Single edits to a minibinder against a bacterial DUF1320 domain-containing protein

The starting design was a 65-residue, three-helix minibinder that lay with its first helix against the target, a bacterial DUF1320 domain-containing protein. The structures and binding effects described here, however plausible, were computed and not measured.

Target sequence: MAYSTISDILVQLDEQTLIQLTDDAGLGAVNQSVVSAAIEDADSEIDSYCGSRYDVPLSTATGMIGKISVDIALHNLWSRRSQGPPDSVEKRYANAVRFLRDVSAGKVTLGANAPTEPESSGPRSTTDKADRIFTQDTLRDF

Starting design: SYYSYEYMMNALLFAYKLYTNYPELLTEEERSFLKRIILDGDLEYDDYVELKKIVIKIKKKREAQ

Folding the sequences together gives this model.
């Protein structure tokens, strides 16, 4: 099961550019098989990092895994051309790989996809949490 | 940067979700801002401040519905 879709890619990349990156035969349309292969390769890379700590393929894709699948797939699509990926696509790919390395190393958890071990059960001050709103808990509400 | 890498990645995901799930509650300026940080794959301190304002605004709008 794929972690992302062509619709997810089209949020970030206009259709004409996606045609240019995929339409080797000159048919004037997105080559769906090329897009699917780029996503499949991205998801295999995600699984190769996550598989040391999680059952793969991941049974519940989080929003973060879907985003990382798109970032890697975009990098794969742009790499099909001699100019290669733009700097922003390279940066997002590097971010994605760094995140996946942190998952593999246990520095970051995937939440509901992992067997849960309590990190700590002790009470802590939450003042810093109130000022920092970009957390996985807050993301669940969106 | 001022914030951890994981926090930055969560912020970028927030920007993506706002852009895709709530376009009708965003101004054109807010949509352009969100798309820019999504495509850049990075935020500066002032971007986090602006993103936080948008999140709070959208939460209030959802609660009013």
């Amino acid at each position: 099961m794929a972690y992302s879709t062509i619709s997810d890619i089209l949020v970030q990349l206009d259709e004409q550019t996606l045609i240019q990156l995929t339409d080797d035969a000159g048919l004037g349309a997105v080559n769906q098989s090329v897009v699917s292969a780029a996503i499949e390769d991205a998801d295999s890379e995600i699984d190769s990092y996550c598989g040391s700590r999680y059952d793969v393929p991941l049974s519940t894709a989080t929003g973060m895994i879907g985003k990382i699948s798109v970032d890697i797939a975009l990098h794969n699509l742009w790499s099909r051309r001699s100019q290669g990926p733009p700097d922003s696509v390279e940066k997002r790919y590097a971010n994605a790989v760094r995140f996946l390395r942190d998952v593999s190393a246990g520095k970051v958890t995937l939440g509901a996809n992992a067997p849960t071990e309590p990190e700590s059960s002790g009470p802590r001050s939450t003042t810093d949490k109130a000022d920092r709103i970009f957390t996985q808990d807050t993301l669940r509400d969106f | 940067s001022y914030y951890s890498y994981e926090y930055m990645m969560n912020a970028l995901l927030f920007a993506y979700k706002l852009y895709t799930n709530y376009p009708e509650l965003l101004t054109e300026e807010e949509r352009s801002f969100l798309k820019r940080i999504i495509l850049d794959g990075d935020l500066e301190y002032d971007d986090y401040v602006e993103l936080k304002k948008i999140v709070i605004k959208i939460k209030k709008k959802r609660e009013a519905q």

Helices 1 and 3 of the binder met a target stretch running from Arg132 to Phe142. Helix 1 also rested on the target's helices around Met64 and Phe99, while helix 2 and the following loop reached target Gln12, Lys91, Arg92 and Asn95. Each mutant carried one edit to the incumbent, the best binder design up to that point.

G41I replaced a binder loop glycine whose backbone hydrogen-bonded to target Asn95. In summary, the prediction was a setback. The mutant could not be placed reliably on the target, possibly because this loop needed the small size or backbone freedom of glycine.

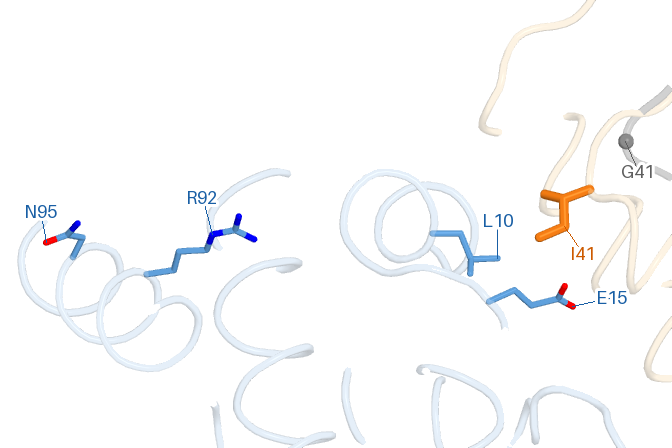
G41I near target Arg92 and Asn95, with the old side chain gray, the new one orange and target residues blue. Throughout, dashed lines are the polar contacts of just the one model drawn; a bond that most other predictions lack is treated as absent in the text.

I38L changed binder Ile38, which lay against target Gln12 from helix 2, to its isomer. Computed scoring placed the mutant below the incumbent. No dependable binding arrangement emerged. Since the two residues share size and hydrophobicity, the particular shape of isoleucine probably mattered.

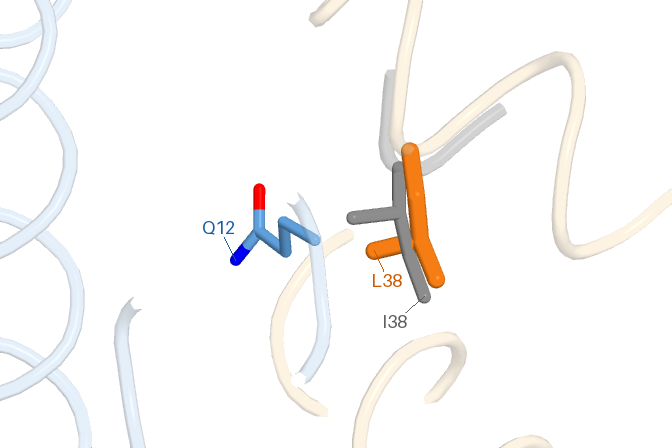
I38L beside target Gln12.

M9I altered binder Met9 in helix 1, which nestled among target Met64, Ile68, Asn95 and Phe99. The modelled interaction suffered, and the binder's position became uncertain. A flexible, unbranched methionine may have fitted between these residues in a way that the shorter, branched isoleucine could not.

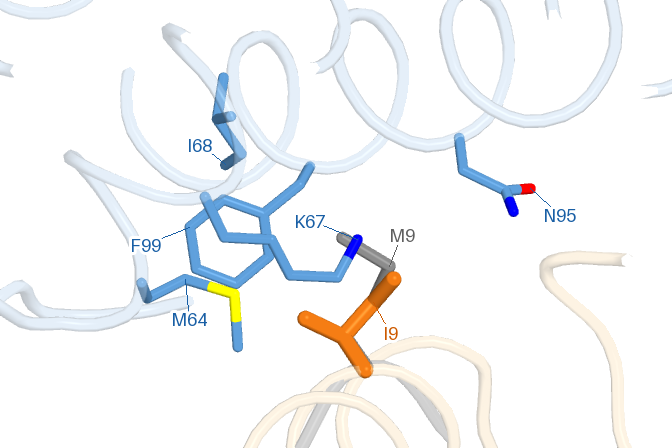
M9I laid onto the earlier design's pose, with target Met64, Ile68, Asn95 and Phe99.

K52Y put an aromatic ring in place of binder Lys52, a helix 3 residue touching target Ile133. With this edit, predicted binding was left essentially unchanged, and lysine stayed. Tyrosine also touched Ile133, suggesting that its ring and the hydrocarbon stem of lysine served about equally well.

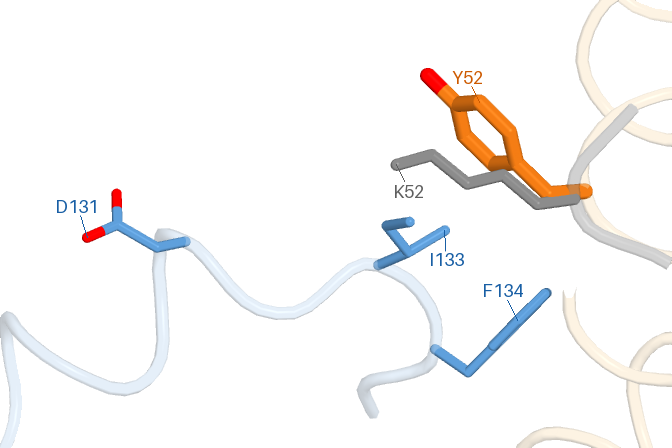
K52Y with target Asp131, Ile133 and Phe134.

F14I shortened binder Phe14, which projected from helix 1 into target Phe134, Thr138, Leu139 and Phe142. For predicted binding, the edit was harmful. The mutant had no well-defined placement. Isoleucine, branched close to the backbone, likely lacked the reach to span this hydrophobic group.

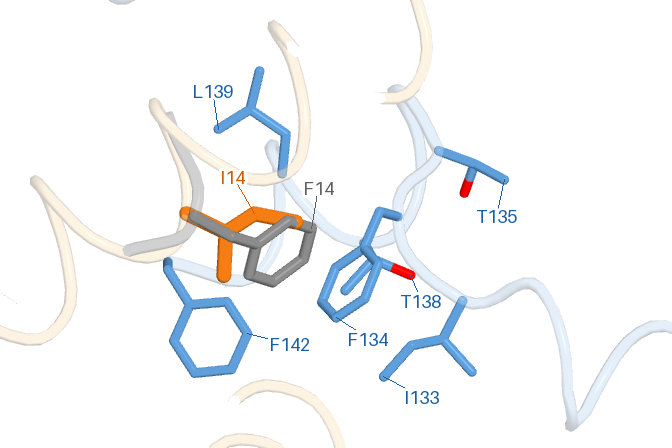
F14I among target Phe134, Thr138, Leu139 and Phe142.

K17E reversed the charge of binder Lys17, a helix 1 residue lying against target Phe142. The computed result was a setback, with no trustworthy model of the complex. Glutamate offers less hydrocarbon to an aromatic ring, and its negative charge may also have suited the site poorly.

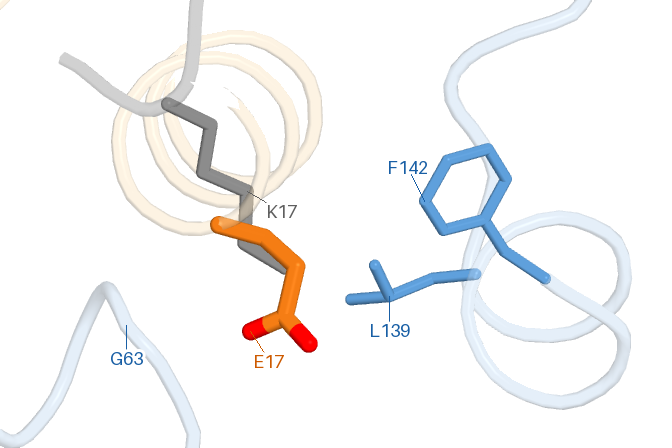
K17E with target Gly63, Leu139 and Phe142.

I38R introduced a long, charged side chain where binder Ile38 met target Gln12. The prediction ranked this mutant below the incumbent. As with leucine, its position on the target was unresolved, which pointed to a preference for the compact, beta-branched isoleucine.

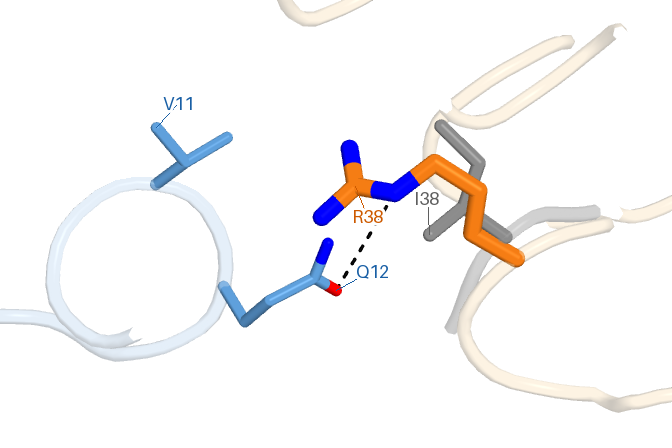
I38R beside target Val11 and Gln12.

L39G removed the side chain of binder Leu39 in helix 2, a residue that contacted target Gln12 and made a backbone hydrogen bond to target Arg92. The modelled interaction benefited, and the mutant became the incumbent. Gly39 only grazed target Ser88 and Arg92, and binder Thr20 lost its packing against target Val11. These contacts did not explain the gain, although less bulk may have let the helix settle more comfortably.

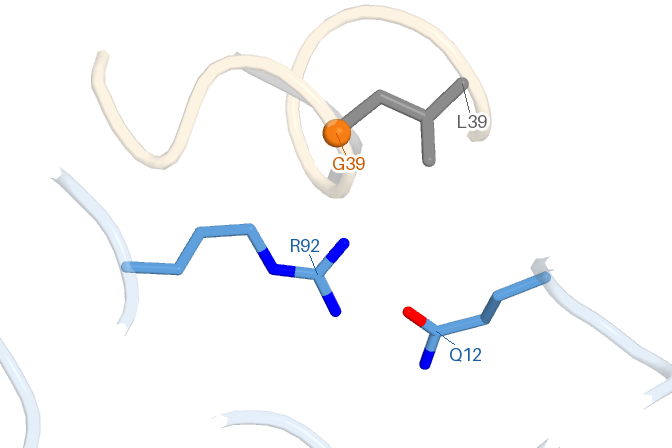
L39G with target Gln12 and Arg92.

G39E placed glutamate at the binder's new Gly39, which had only slight contact with target Ser88 and Arg92. When it was introduced, predicted binding was greatly weakened. No reliable complex was obtained, despite the prospect of pairing with the arginine. Glycine had now outranked both a hydrophobic and an acidic residue, consistent with limited room.

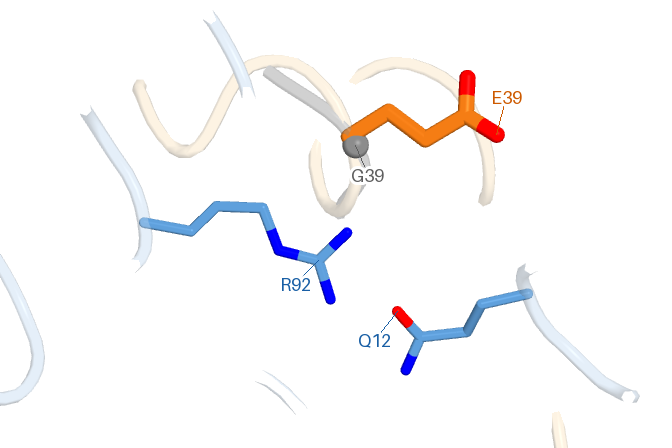
G39E laid onto the earlier design's pose, with target Gln12 and Arg92.

R62K exchanged one basic residue for another in helix 3, where binder Arg62 hydrogen-bonded to the backbone of target Asp141. For computed binding, the edit was inconsequential, and it was not kept. Lysine made the same bond, while binder Lys59 lost contact with target Phe142. Either long hydrogen-bond donor appeared adequate.

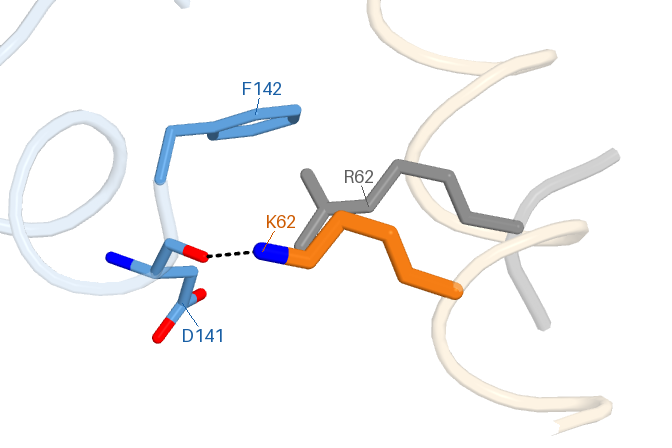
R62K with target Asp141 and Phe142.

Y19L substituted leucine for binder Tyr19, which rested on target Val11 from helix 1. The prediction was a large improvement, and the edit was carried forward. Leu19 kept the Val11 contact, and binder Lys52 gained a salt bridge with target Asp131. A smaller aliphatic side chain may have matched the valine better and allowed the binder to seat more favorably elsewhere.

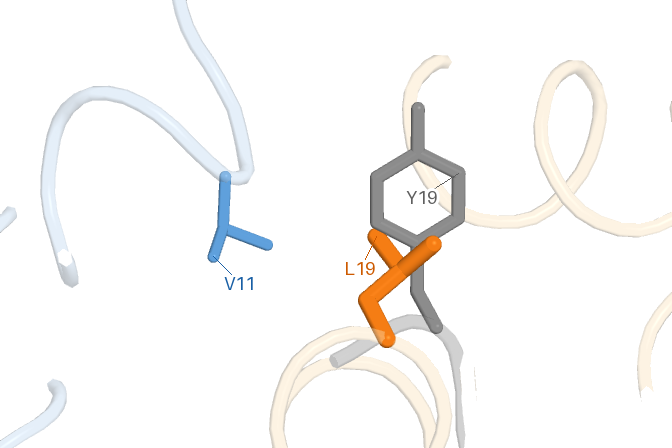
Y19L beside target Val11.

N10M replaced the polar binder Asn10 in helix 1, which sat against target Phe134 and Leu139. Computed scoring put the mutant far below the incumbent. Met10 retained only Phe134. Binder Lys17 traded its hydrogen bond to target Leu139 for packing, and binder Ile38 lost target Gln12 and Arg92, although binder Lys59 gained a salt bridge with target Asp141. The longer side chain probably shifted the binder, even though its neighbors were hydrophobic.

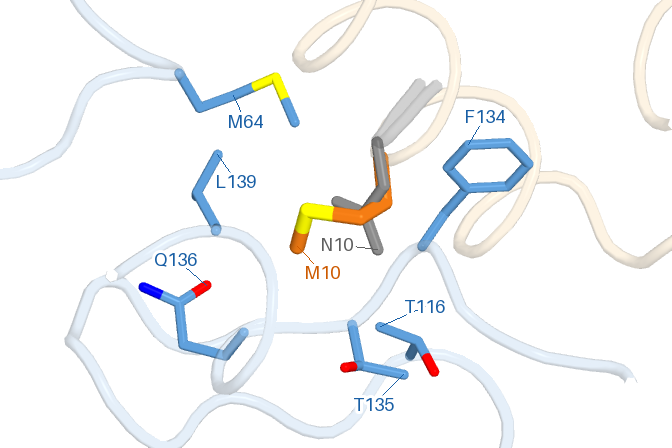
N10M with target Met64, Phe134, Gln136 and Leu139.

K17A truncated binder Lys17, which in the incumbent both touched target Phe142 and hydrogen-bonded to the backbone of target Leu139. The predicted interaction suffered severely, leaving no credible placement. Together with the glutamate result, this suggested that the reach and amino group of lysine were useful in themselves, beyond the avoidance of negative charge.

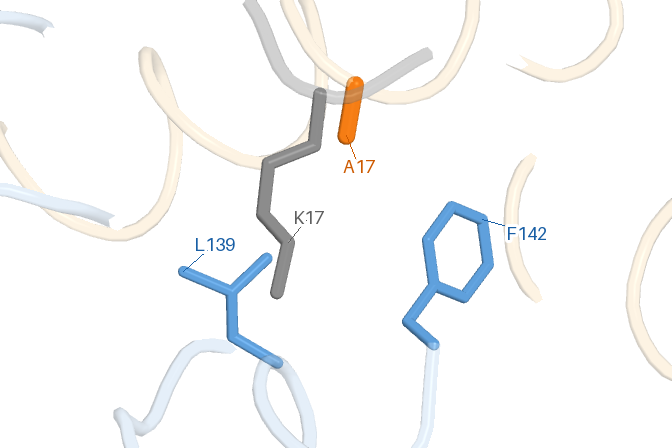
K17A with target Leu139 and Phe142.

V49D added a charge at binder Val49, a helix 3 position without persistent target contact. Once the edit was introduced, predicted binding improved, and this mutant became the incumbent. Asp49 likewise made no lasting contact, but binder Tyr7 gained a hydrogen bond to the backbone of target Asp131. The effect was presumably indirect, and the contacts did not reveal its route.

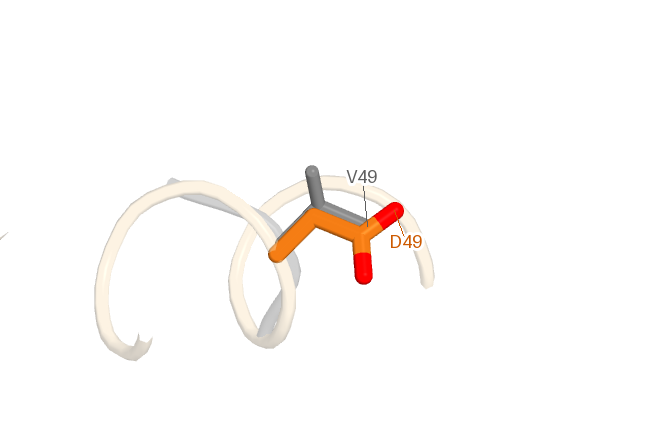
V49D, with no target residue close enough to be drawn.

T20K lengthened binder Thr20 in helix 1, which only brushed target Asp8 and Val11. For modelled binding, the edit was harmful. Lys20 did form a salt bridge with Asp8 and pack against Val11. However, binder Tyr16 moved toward those residues from target Gly66 and Lys67, and binder Tyr7 lost its bond to target Asp131. The new charge pair apparently did not repay the rearrangement.

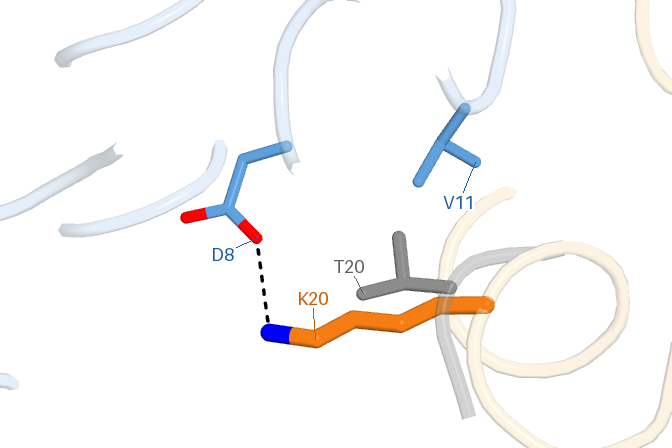
T20K with target Asp8 and Val11.

F14M put a flexible chain where the ring of binder Phe14 met target Phe134, Thr138, Leu139 and Phe142. The prediction amounted to a neutral change, so phenylalanine remained. Methionine reached all four residues. Binder Asn21 gained a hydrogen bond to the backbone of target Phe142 as binder Arg62 lost one, and binder Tyr7 lost its bond to target Asp131. Set beside the isoleucine result, this implied that hydrophobic reach mattered more than aromaticity.

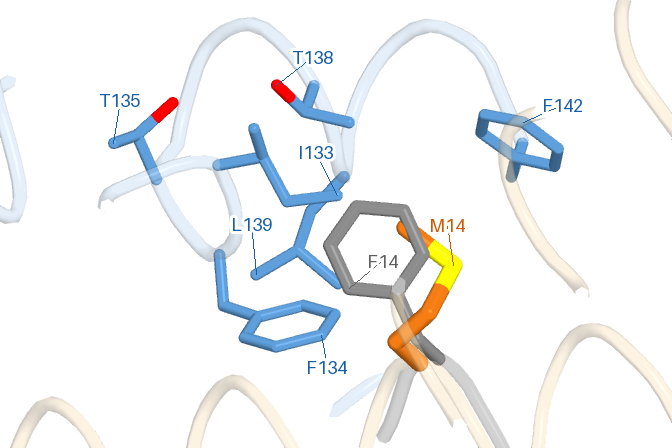
F14M among target Phe134, Thr138, Leu139 and Phe142.

L12E introduced an acid at binder Leu12, a helix 1 residue in marginal contact with target Lys67. The mutant was predicted to fall far below the incumbent. Glu12 packed against Lys67 and formed a salt bridge with it, and binder Tyr3 gained contact with target Arg132. Meanwhile, binder Tyr5 exchanged its bonds to the backbone of target Asn95 and Phe99 for Phe99 packing and a bond to target Asp102, and binder Tyr7 lost its bond to target Asp131. The charge pair may have drawn helix 1 out of its preferred position.

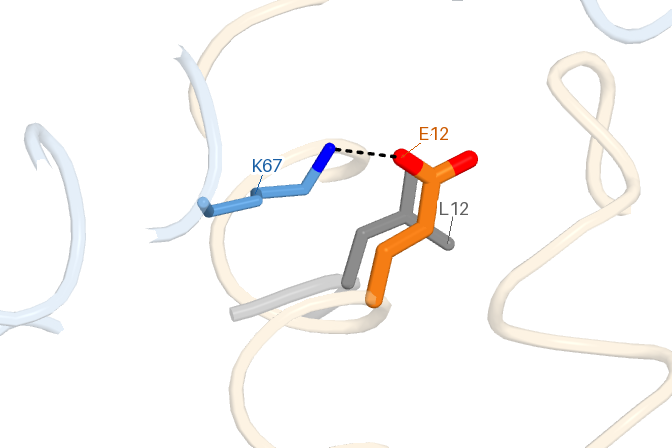
L12E beside target Lys67.

D42Y replaced binder Asp42, a loop residue that lay against target Lys91 and formed a salt bridge with it. The computed interaction suffered greatly, and the mutant could not be positioned with confidence. Loss of the charge pair was a likely cause, though the bulk of tyrosine could also have contributed.

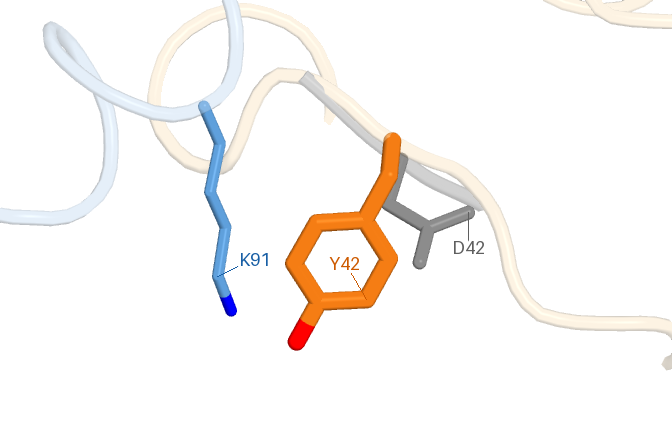
D42Y beside target Lys91.

G41Y placed a large ring at binder Gly41, whose backbone still hydrogen-bonded to target Asn95. With this edit in the incumbent, expected binding was sharply weakened, and no convincing bound arrangement was found. As with isoleucine, the side chain probably crowded the target or distorted the loop.

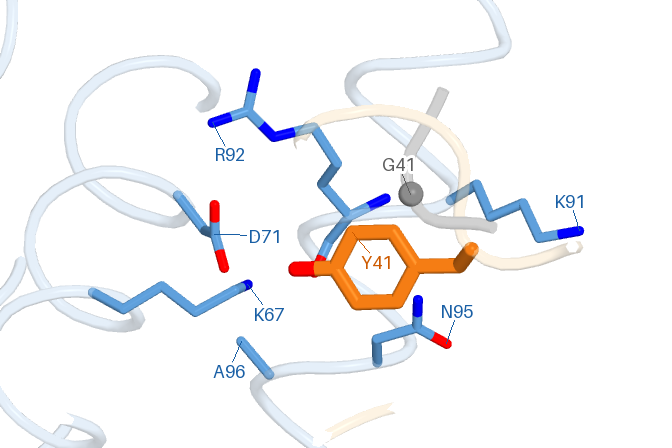
G41Y laid onto the earlier design's pose, with target Lys67, Asp71, Arg92 and Asn95.

The best design overall combined L39G, Y19L and V49D. It was predicted to bind far better than the starting design, and its interface was modelled with confidence.

Final design: SYYSYEYMMNALLFAYKLLTNYPELLTEEERSFLKRIIGDGDLEYDDYDELKKIVIKIKKKREAQ

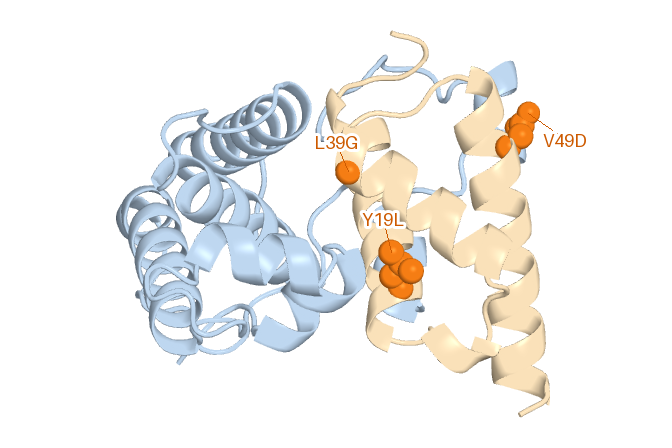
The final complex, with the target pale blue, the binder pale orange and side chains that differ from the start as orange spheres.

The predictions favored a binder that covered target Phe134, Leu139 and Phe142 with helices 1 and 3. On the binder, this called for a long hydrophobic residue at position 14 (phenylalanine or methionine), the compact Asn10, which bonded to target Gln136 in the final model, and Lys17 reaching the target backbone. Against the target's helices, they favored the binder's flexible Met9, leucine over tyrosine at 19, Ile38, glycines at 39 and 41, and Asp42 paired with target Lys91. Aspartate was preferred to valine at binder position 49, outside the contact surface, while positions 52 and 62 tolerated edits that preserved their contacts.

The predictions disfavored isoleucine at binder positions 9 and 14, added bulk at 10, 39 and 41, and replacement of Lys17, Ile38 or Asp42. They also disfavored new salt bridges from positions 12 and 20, both of which came with the loss of hydrogen bonds to the target backbone elsewhere.